The target is the transposon-transfer assisting protein from Bacillota.

Target sequence: MEITKDEAMLIMIYSPGYRKGLISELEQMKSKLQSDETQLKSLTDEVLKKVHSMTDEEFKQLDLY

Starting minibinder sequence: SKEAKKAIENIAEAFKNFLMEYRDELLNDKELLRDFRRSFIRILLNPEDFLLSGGAEAFGGVAPSDVEAAKGFSDDDWDDFRKALVNAFNEVLN

This is the structural model for those sequences.
Amino acid sequence: MEITKDEAMLIMIYSPGYRKGLISELEQMKSKLQSDETQLKSLTDEVLKKVHSMTDEEFKQLDLY
Amino acid sequence: SKEAKKAIENIAEAFKNFLMEYRDELLNDKELLRDFRRSFIRILLNPEDFLLSGGAEAFGGVAPSDVEAAKGFSDDDWDDFRKALVNAFNEVLN
């Protein structure tokens, strides 16, 4: 699974250290985005897609830095 | 370059001091922390726009010469800058 530098930064800022917690934090942040925050919305959607498609173990083993 | 590396260190230190000043407020208000995280991510996605528009003045203690040095940052320097800010964020708030 390929994670971009921007995606890695979003994960590092929002993650509480486990996959489902990151999903919860990103969904809450996404729900508060204004309609003109399209760059952050798109980045968040892509991270959610990738994190949903991985296992908890794969998430724990991400090399973010 | 030496100028870029020093500017990155100075700006990241100012950011860390800013975070330390507001740490208790941020950690005791989950909505404020979420708003801050969102603002911070926007900075990380467009760090050049943030820095060259004068956004780092909000940190306090950032010298104009450090901001001016950012005009010469390479892609690697911008990566180092973002990394330094993320490290400061996690050290203080995580």
């Amino acid at each position: 699974m390929e994670i971009t530098k921007d995606e890695a930064m979003l994960i590092m800022i929002y993650s509480p250290g486990y996959r489902k917690g990151l999903i919860s934090e990103l969904e809450q942040m996404k729900s508060k985005l204004q309609s003109d925050e399209t760059q952050l919305k798109s980045l968040t959607d892509e991270v959610l897609k990738k994190v949903h498609s991985m296992t908890d173990e794969e998430f724990k083993q991400l090399d973010l830095y | 370059s030496k100028e870029a590396k020093k500017a990155i260190e100075n700006i990241a230190e100012a950011f860390k001091n800013f975070l330390m000043e507001y740490r208790d407020e941020l950690l005791n208000d989950k909505e404020l922390l979420r708003d801050f995280r969102r603002s911070f991510i926007r900075i990380l996605l467009n760090p050049e726009d943030f820095l060259l528009s004068g956004g780092a003045e909000a940190f306090g203690g950032v010298a104009p010469s450090d901001v001016e040095a950012a005009k010469g940052f390479s892609d690697d320097d911008w990566d180092d800058f973002r990394k330094a800010l993320v490290n400061a964020f996690n050290e203080v708030l995580n």

All structures and binding changes are computed rather than measured, and each outcome reflects how a structure prediction rates the variant's interface.

## Round 1

Glu31→Trp and Ile41→Trp both alter helix 2 of the starting binder, the first template. The variant is predicted to bind far more weakly and is set aside. In the template, Glu31 forms a salt bridge with target Lys32, while Ile41 nestles against target Met9, Leu10 and Leu40. The variant cannot be placed reliably on the target, so crowding by the large indole rings and loss of the charge pair are only possible causes.

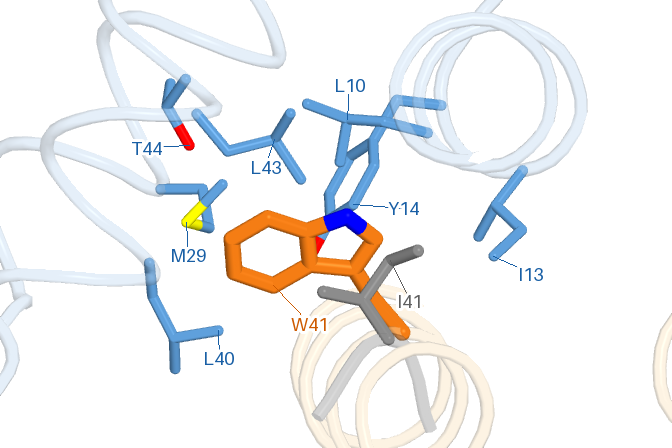
Ile41→Trp among target Leu10, Ile13 and Leu40, with the old side chain gray, the new one orange and target residues blue. Throughout, dashed lines are the polar contacts of just the one model drawn; only those that persist from model to model count as bonds in the text.

## Round 2

With Arg37→Ala in helix 2 and Phe89→Leu in helix 6, the binder scores below the template. Both original residues lean on target Ile13, and Arg37 also hydrogen-bonds to its backbone and touches target Tyr14. Smaller side chains may cover this patch poorly, but no dependable binding geometry emerges to confirm it.

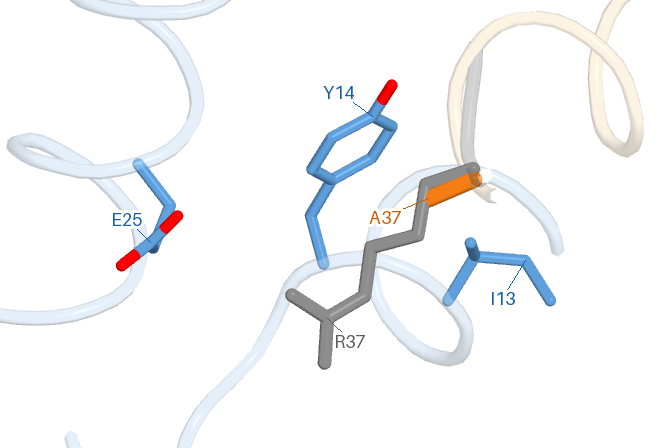
Arg37→Ala beside target Ile13, Tyr14 and Glu25.

## Round 3

Arg38→Trp in helix 2 accompanies Asn46→Ser in the following loop, and the modelled interface deteriorates. Tryptophan trades hydrogen bonds to target Tyr14 and Lys32 for broader packing against target Met29, Leu33, Glu37 and Leu40. The shorter serine loses the hydrogen bond to target Gln39. Either the ring's bulk or the missing loop contact could be responsible.

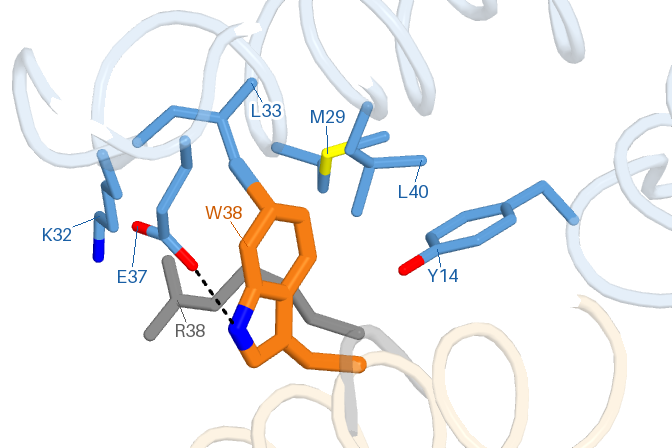
Arg38→Trp with target Met29, Leu33, Glu37 and Leu40.

## Round 4

Helix 6 receives Asp79→Glu and Lys83→Phe. This variant is predicted to bind more tightly and becomes the template. Lys83 reaches only target Tyr65, whereas phenylalanine also meets target Lys5, Met9 and Met12. Glu79 still rests on target Lys5, but without a salt bridge. Flexible methionines and a tyrosine make good neighbours for an aromatic ring, which plausibly explains the gain, although neither substitution is tested alone.

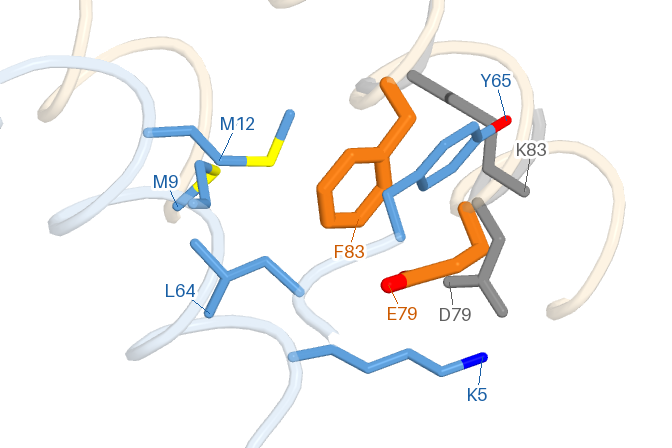
Lys83→Phe and Asp79→Glu near target Lys5, Met9, Met12 and Tyr65.

## Round 5

Asn94→Gln, at the binder's C-terminus, leaves predicted binding about the same. Both amides hydrogen-bond to the backbone of target Ile13, so the extra length appears to add nothing. The template keeps Asn94.

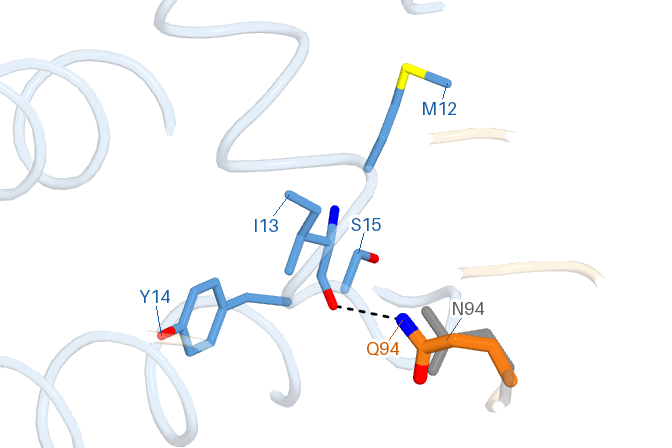
Asn94→Gln alongside target Met12, Ile13, Tyr14 and Ser15.

## Round 6

Combining Phe89→Ile in helix 6 with the terminal Asn94→Val makes the modelled interface deteriorate sharply. Neither replacement holds a consistent contact, so target Ile13 loses an aromatic neighbour and a backbone hydrogen bond together. Valine has no polar group to supply that bond, but the cost cannot be divided between the substitutions.

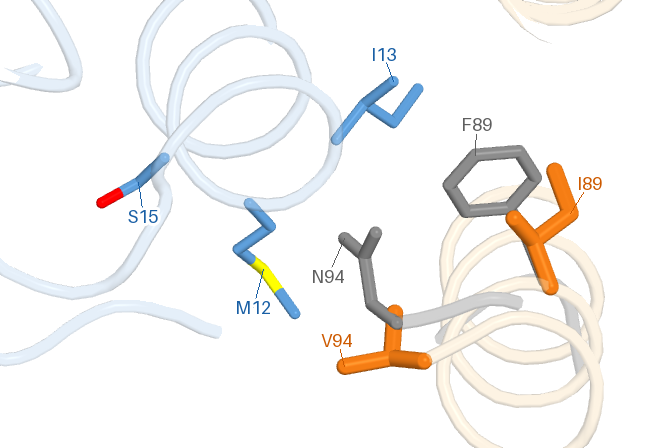
Phe89→Ile and Asn94→Val near target Met12, Ile13 and Ser15.

## Round 7

The single substitution Arg37→Lys in helix 2 scores above the template and is carried forward. Lysine keeps the positive charge and the packing against target Ile13 and Tyr14, but gives up the hydrogen bond to the Ile13 backbone. Binder Arg34 also settles against target Gln28. The lost bond seems dispensable, and the slimmer side chain may fit this surface more easily.

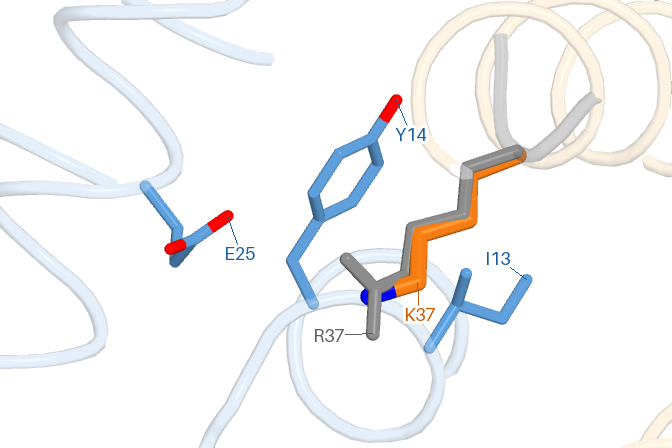
Arg37→Lys beside target Ile13, Tyr14 and Glu25.

## Round 8

A variant with Leu45→Trp in helix 2 and Val86→Glu in helix 6 is predicted to bind much more weakly. Tryptophan stays on target Gln39 and Leu43 while exchanging target Asp6 for Leu40. Glutamate hydrogen-bonds to target Tyr65, but puts a charge where valine lay against target Met9 and Met12. Elsewhere, some contacts form, while binder Arg38 and Asp80 lose polar ones. Stripping water from a carboxylate, accommodating the indole, or both may outweigh the additions.

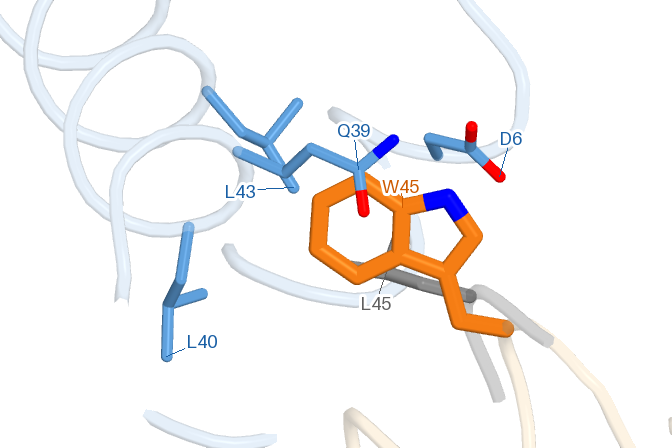
Leu45→Trp among target Asp6, Gln39, Leu40 and Leu43.

## Round 9

Arg34→Glu in helix 2 and Asn90→Arg in helix 6 together score level with the template, which stays. Position 34 moves from target Gln28 to Tyr14 and Met29, escaping the like charge of target Lys32 only to approach that of Glu25. Arg90 lies against target Met12 and bonds to its backbone, where asparagine only grazed it. Binder Arg38 loses its polar contacts, so gains and losses may cancel.

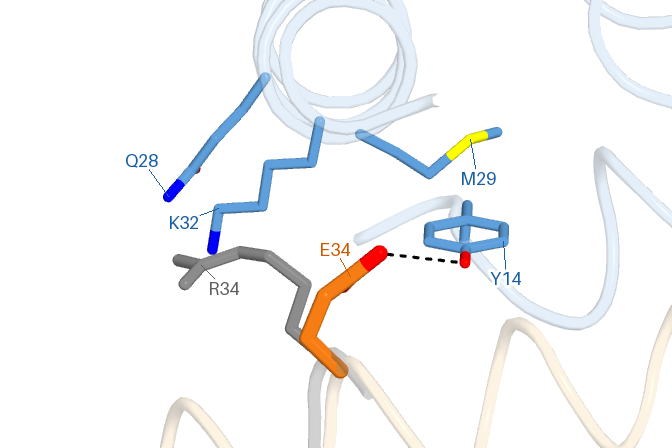
Arg34→Glu with target Tyr14, Gln28, Met29 and Lys32.

## Round 10

Arg82→Val and Phe89→Asn, both in helix 6, make little difference to predicted binding and are not kept. Valine preserves contact with target Met9 but cannot form the salt bridge to target Asp6, and Asn89 lets go of target Ile13. Binder Leu45 gains contact with target Met9 as Val86 loses it. The contacts do not explain why these losses are tolerated.

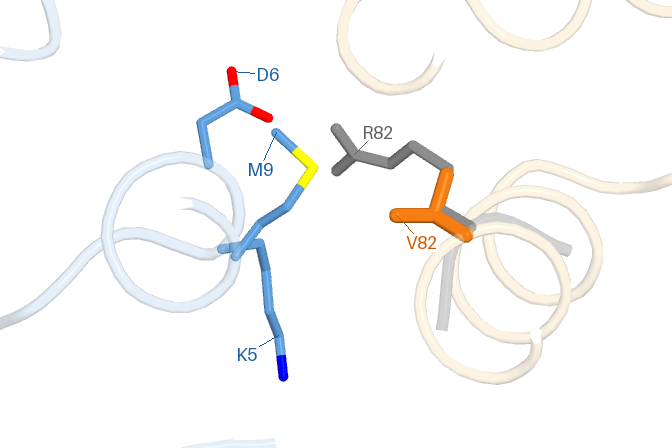
Arg82→Val near target Lys5, Asp6 and Met9.

## Round 11

Tested alone, Arg34→Glu scores about the same as the template and is not adopted. Glutamate again leaves target Gln28 to hydrogen-bond with target Tyr14 and touch Met29, while binder Arg38, a helical turn away, swaps hydrogen bonds for packing. The two arrangements appear equivalent, which suggests that Arg90 adds little in round 9.

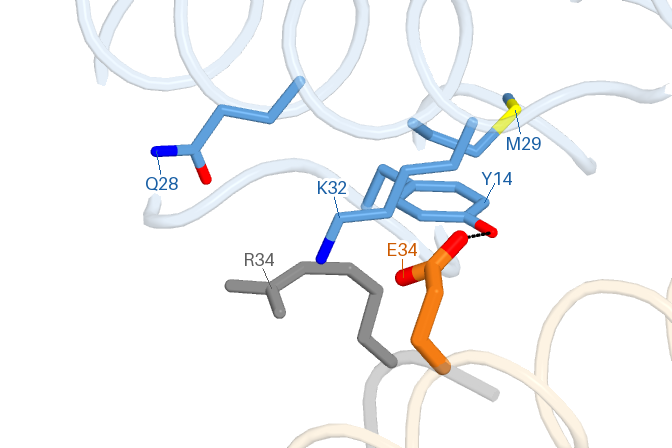
Arg34→Glu alone, with target Tyr14, Gln28, Met29 and Lys32.

## Round 12

Ile41→Met in helix 2 is paired with Glu79→Asp in helix 6. The modelled interface improves, and both enter the template. Methionine keeps isoleucine's contacts with target Leu10, Ile13 and Leu40 but releases Met9, and binder Leu45 now reaches target Leu40 too. Aspartate, the starting residue, restores the salt bridge to target Lys5. An unbranched chain adapting to the hydrophobic patch, the recovered charge pair, or both could account for the gain.

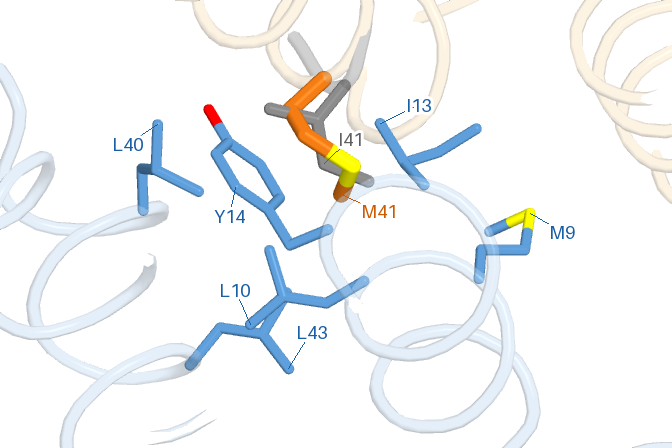
Ile41→Met among target Met9, Leu10, Ile13 and Leu40.

## Round 13

With Lys37→Val and Leu45→Asn in helix 2, the binder scores far below the template. Its position on the target is too uncertain to assign new contacts. Valine may be too short to cover target Ile13 and Tyr14, and asparagine too polar to replace leucine against target Leu40 and Leu43. Both also favor helices less than the residues they replace.

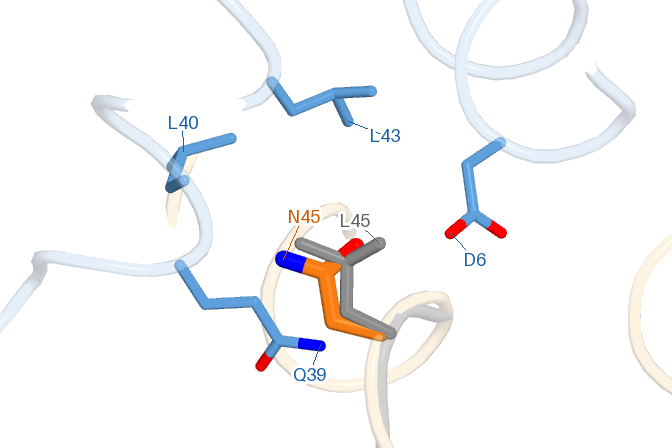
Leu45→Asn, with the variant overlaid on the template's pose, near target Asp6, Gln39, Leu40 and Leu43.

## Round 14

Predicted binding holds steady after Glu31→His in helix 2, and the template is unchanged. The salt bridge to target Lys32 disappears, and histidine finds no lasting partner. That charge pair probably contributes little, as is common when water competes for both groups.

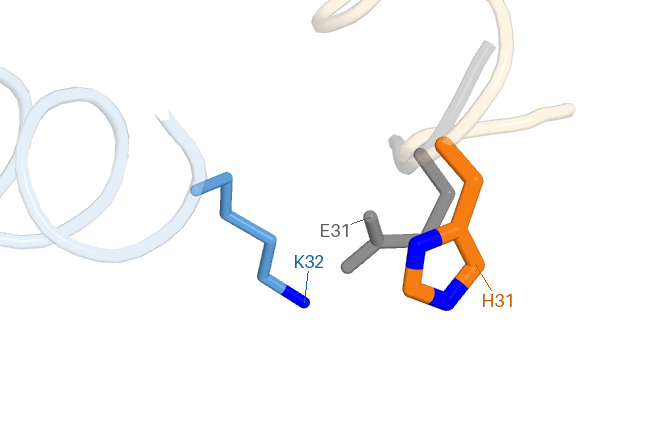
Glu31→His opposite target Lys32.

## Round 15

Arg42→Met in helix 2 and Phe83→Trp in helix 6 score on a par with the template and are left behind. Methionine replaces a salt bridge to target Glu37 with nonpolar contact to target Leu40. Tryptophan keeps target Met9 and Tyr65 as neighbours and trades Lys5 for Met12. In this pairing, the site seems to accept a larger ring without rewarding it.

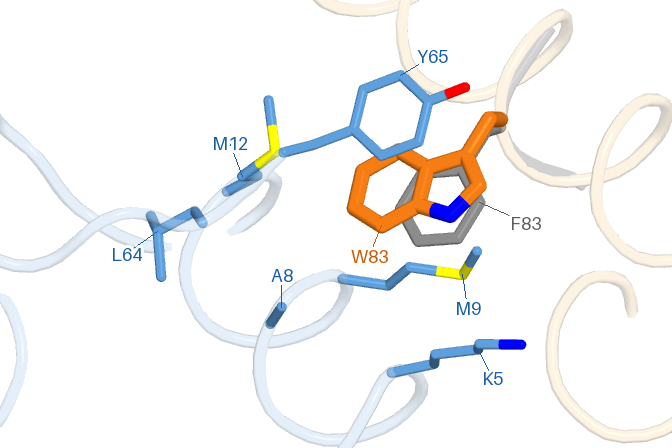
Phe83→Trp among target Lys5, Met9, Met12 and Tyr65.

## Round 16

Lys37→Asp reverses a charge in helix 2, and the variant is predicted to bind more weakly. Aspartate still touches target Ile13 and Tyr14, but a short carboxylate presumably suits them less than lysine's long hydrocarbon stem. Binder Arg34 also loses its packing against target Gln28 and comes near the like charge of target Lys32.

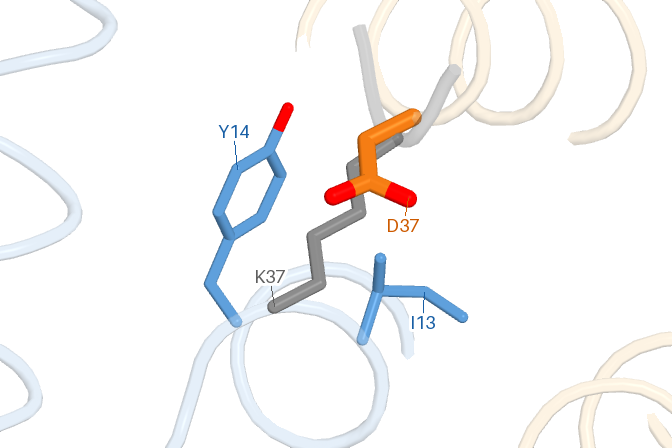
Lys37→Asp beside target Ile13 and Tyr14.

## Round 17

Arg34→Glu in helix 2 joins Asn87→Phe in helix 6. The modelled interface neither improves nor deteriorates, so the template stands. Arg34 here forms a salt bridge with target Glu25 and a hydrogen bond with Gln28; glutamate loses both and faces a like charge. Phe87 lies against target Met12 and Tyr65, where asparagine scarcely reached Met12, and may compensate.

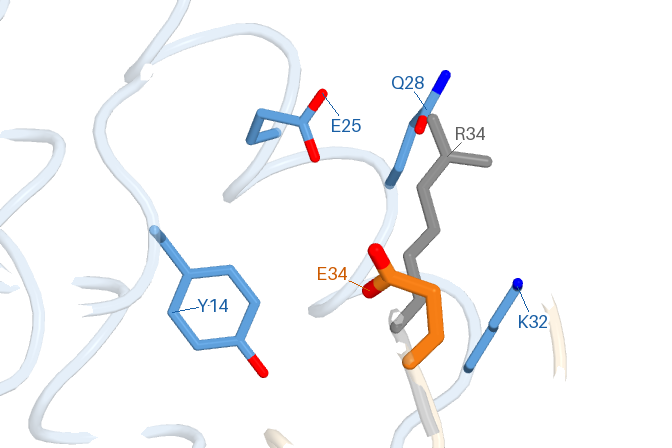
Arg34→Glu with target Tyr14, Glu25, Gln28 and Lys32.

## Round 18

Arg34→Glu and Phe40→Leu, both in helix 2, leave predicted affinity essentially unchanged and are not retained. Glu34 again sits near target Glu25, but takes over the salt bridge to target Lys32 from binder Glu31. Leucine meets target Ile13 as phenylalanine did, suggesting that this contact needs no aromatic ring.

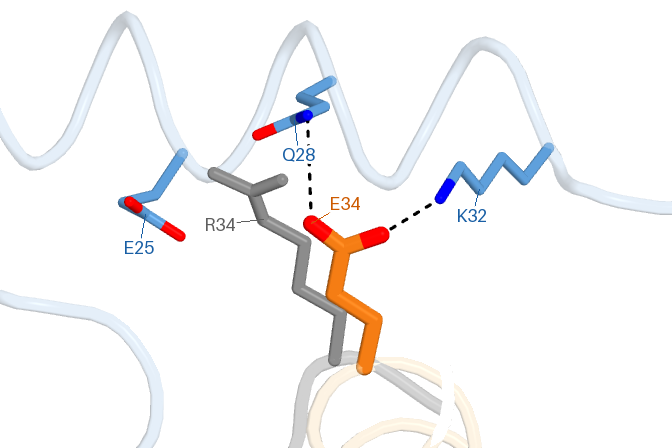
Arg34→Glu near target Glu25, Gln28 and Lys32.

## Round 19

A binder carrying Arg38→Thr in helix 2 and Asn87→Tyr in helix 6 scores alongside the template without displacing it. Threonine only brushes the target, giving up arginine's polar contacts with target Tyr14, Lys32 and Glu37. Tyrosine rests on target Met12 and Tyr65 and hydrogen-bonds to the latter's backbone, while binder Asn94 gains a bond to the Met12 backbone. These additions may offset the losses along helix 2.

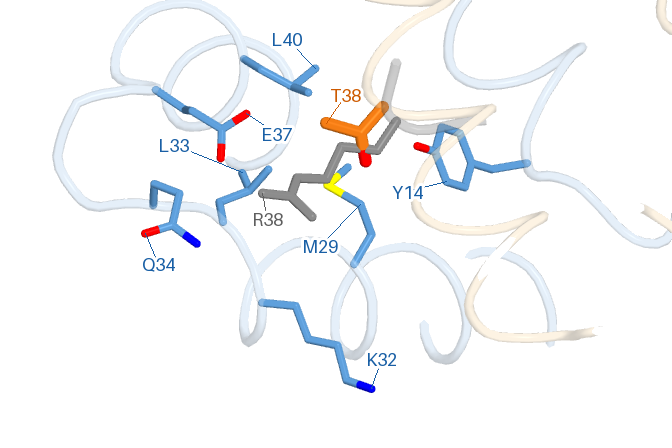
Arg38→Thr with target Tyr14, Met29, Lys32, Leu33 and Glu37.

## What the predictions favor

The best design is the template from round 12. It differs from the start by Arg37→Lys, Ile41→Met and Lys83→Phe, and is predicted to bind far more tightly.

Final sequence: SKEAKKAIENIAEAFKNFLMEYRDELLNDKELLRDFKRSFMRILLNPEDFLLSGGAEAFGGVAPSDVEAAKGFSDDDWDDFRFALVNAFNEVLN

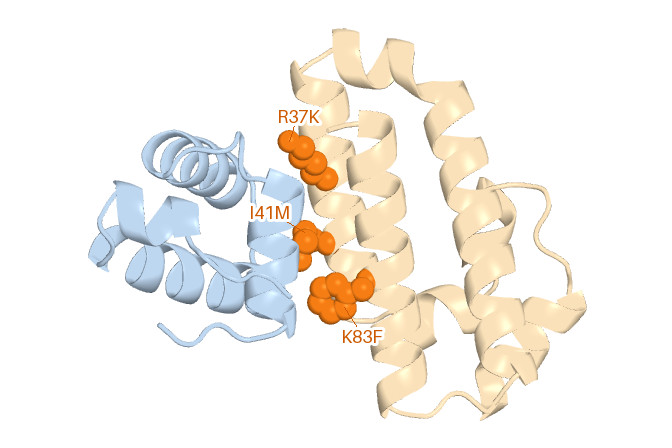
The final complex, with the target pale blue, the binder pale orange and side chains that differ from the start as orange spheres.

The predictions favor a binder whose helices 2 and 6 cover the target's nonpolar surface. On helix 2, this means a long, slender lysine at 37 across target Ile13 and Tyr14, a flexible methionine at 41 against target Leu10, Ile13 and Leu40, and leucine at 45 against target Leu40 and Leu43. On helix 6, it means an aromatic ring at 83 beside target Met9 and Tyr65, a small hydrophobic residue at 86, and perhaps aspartate at 79 to pair with target Lys5. Either amide serves at binder position 94. Of these positions, only 37 and 94 are varied alone, so the other preferences are inferred from pairs.

Binder positions 31, 34, 38, 42 and 82 can each give up a charge pair with little predicted cost, at least in the combinations tried. The changes to avoid are those found in variants predicted to bind more weakly: short side chains at 37, tryptophan at 38, 41 or 45, a polar residue at 45, a carboxylate at 86, and the joint loss of the contacts that 89 and 94 make with target Ile13.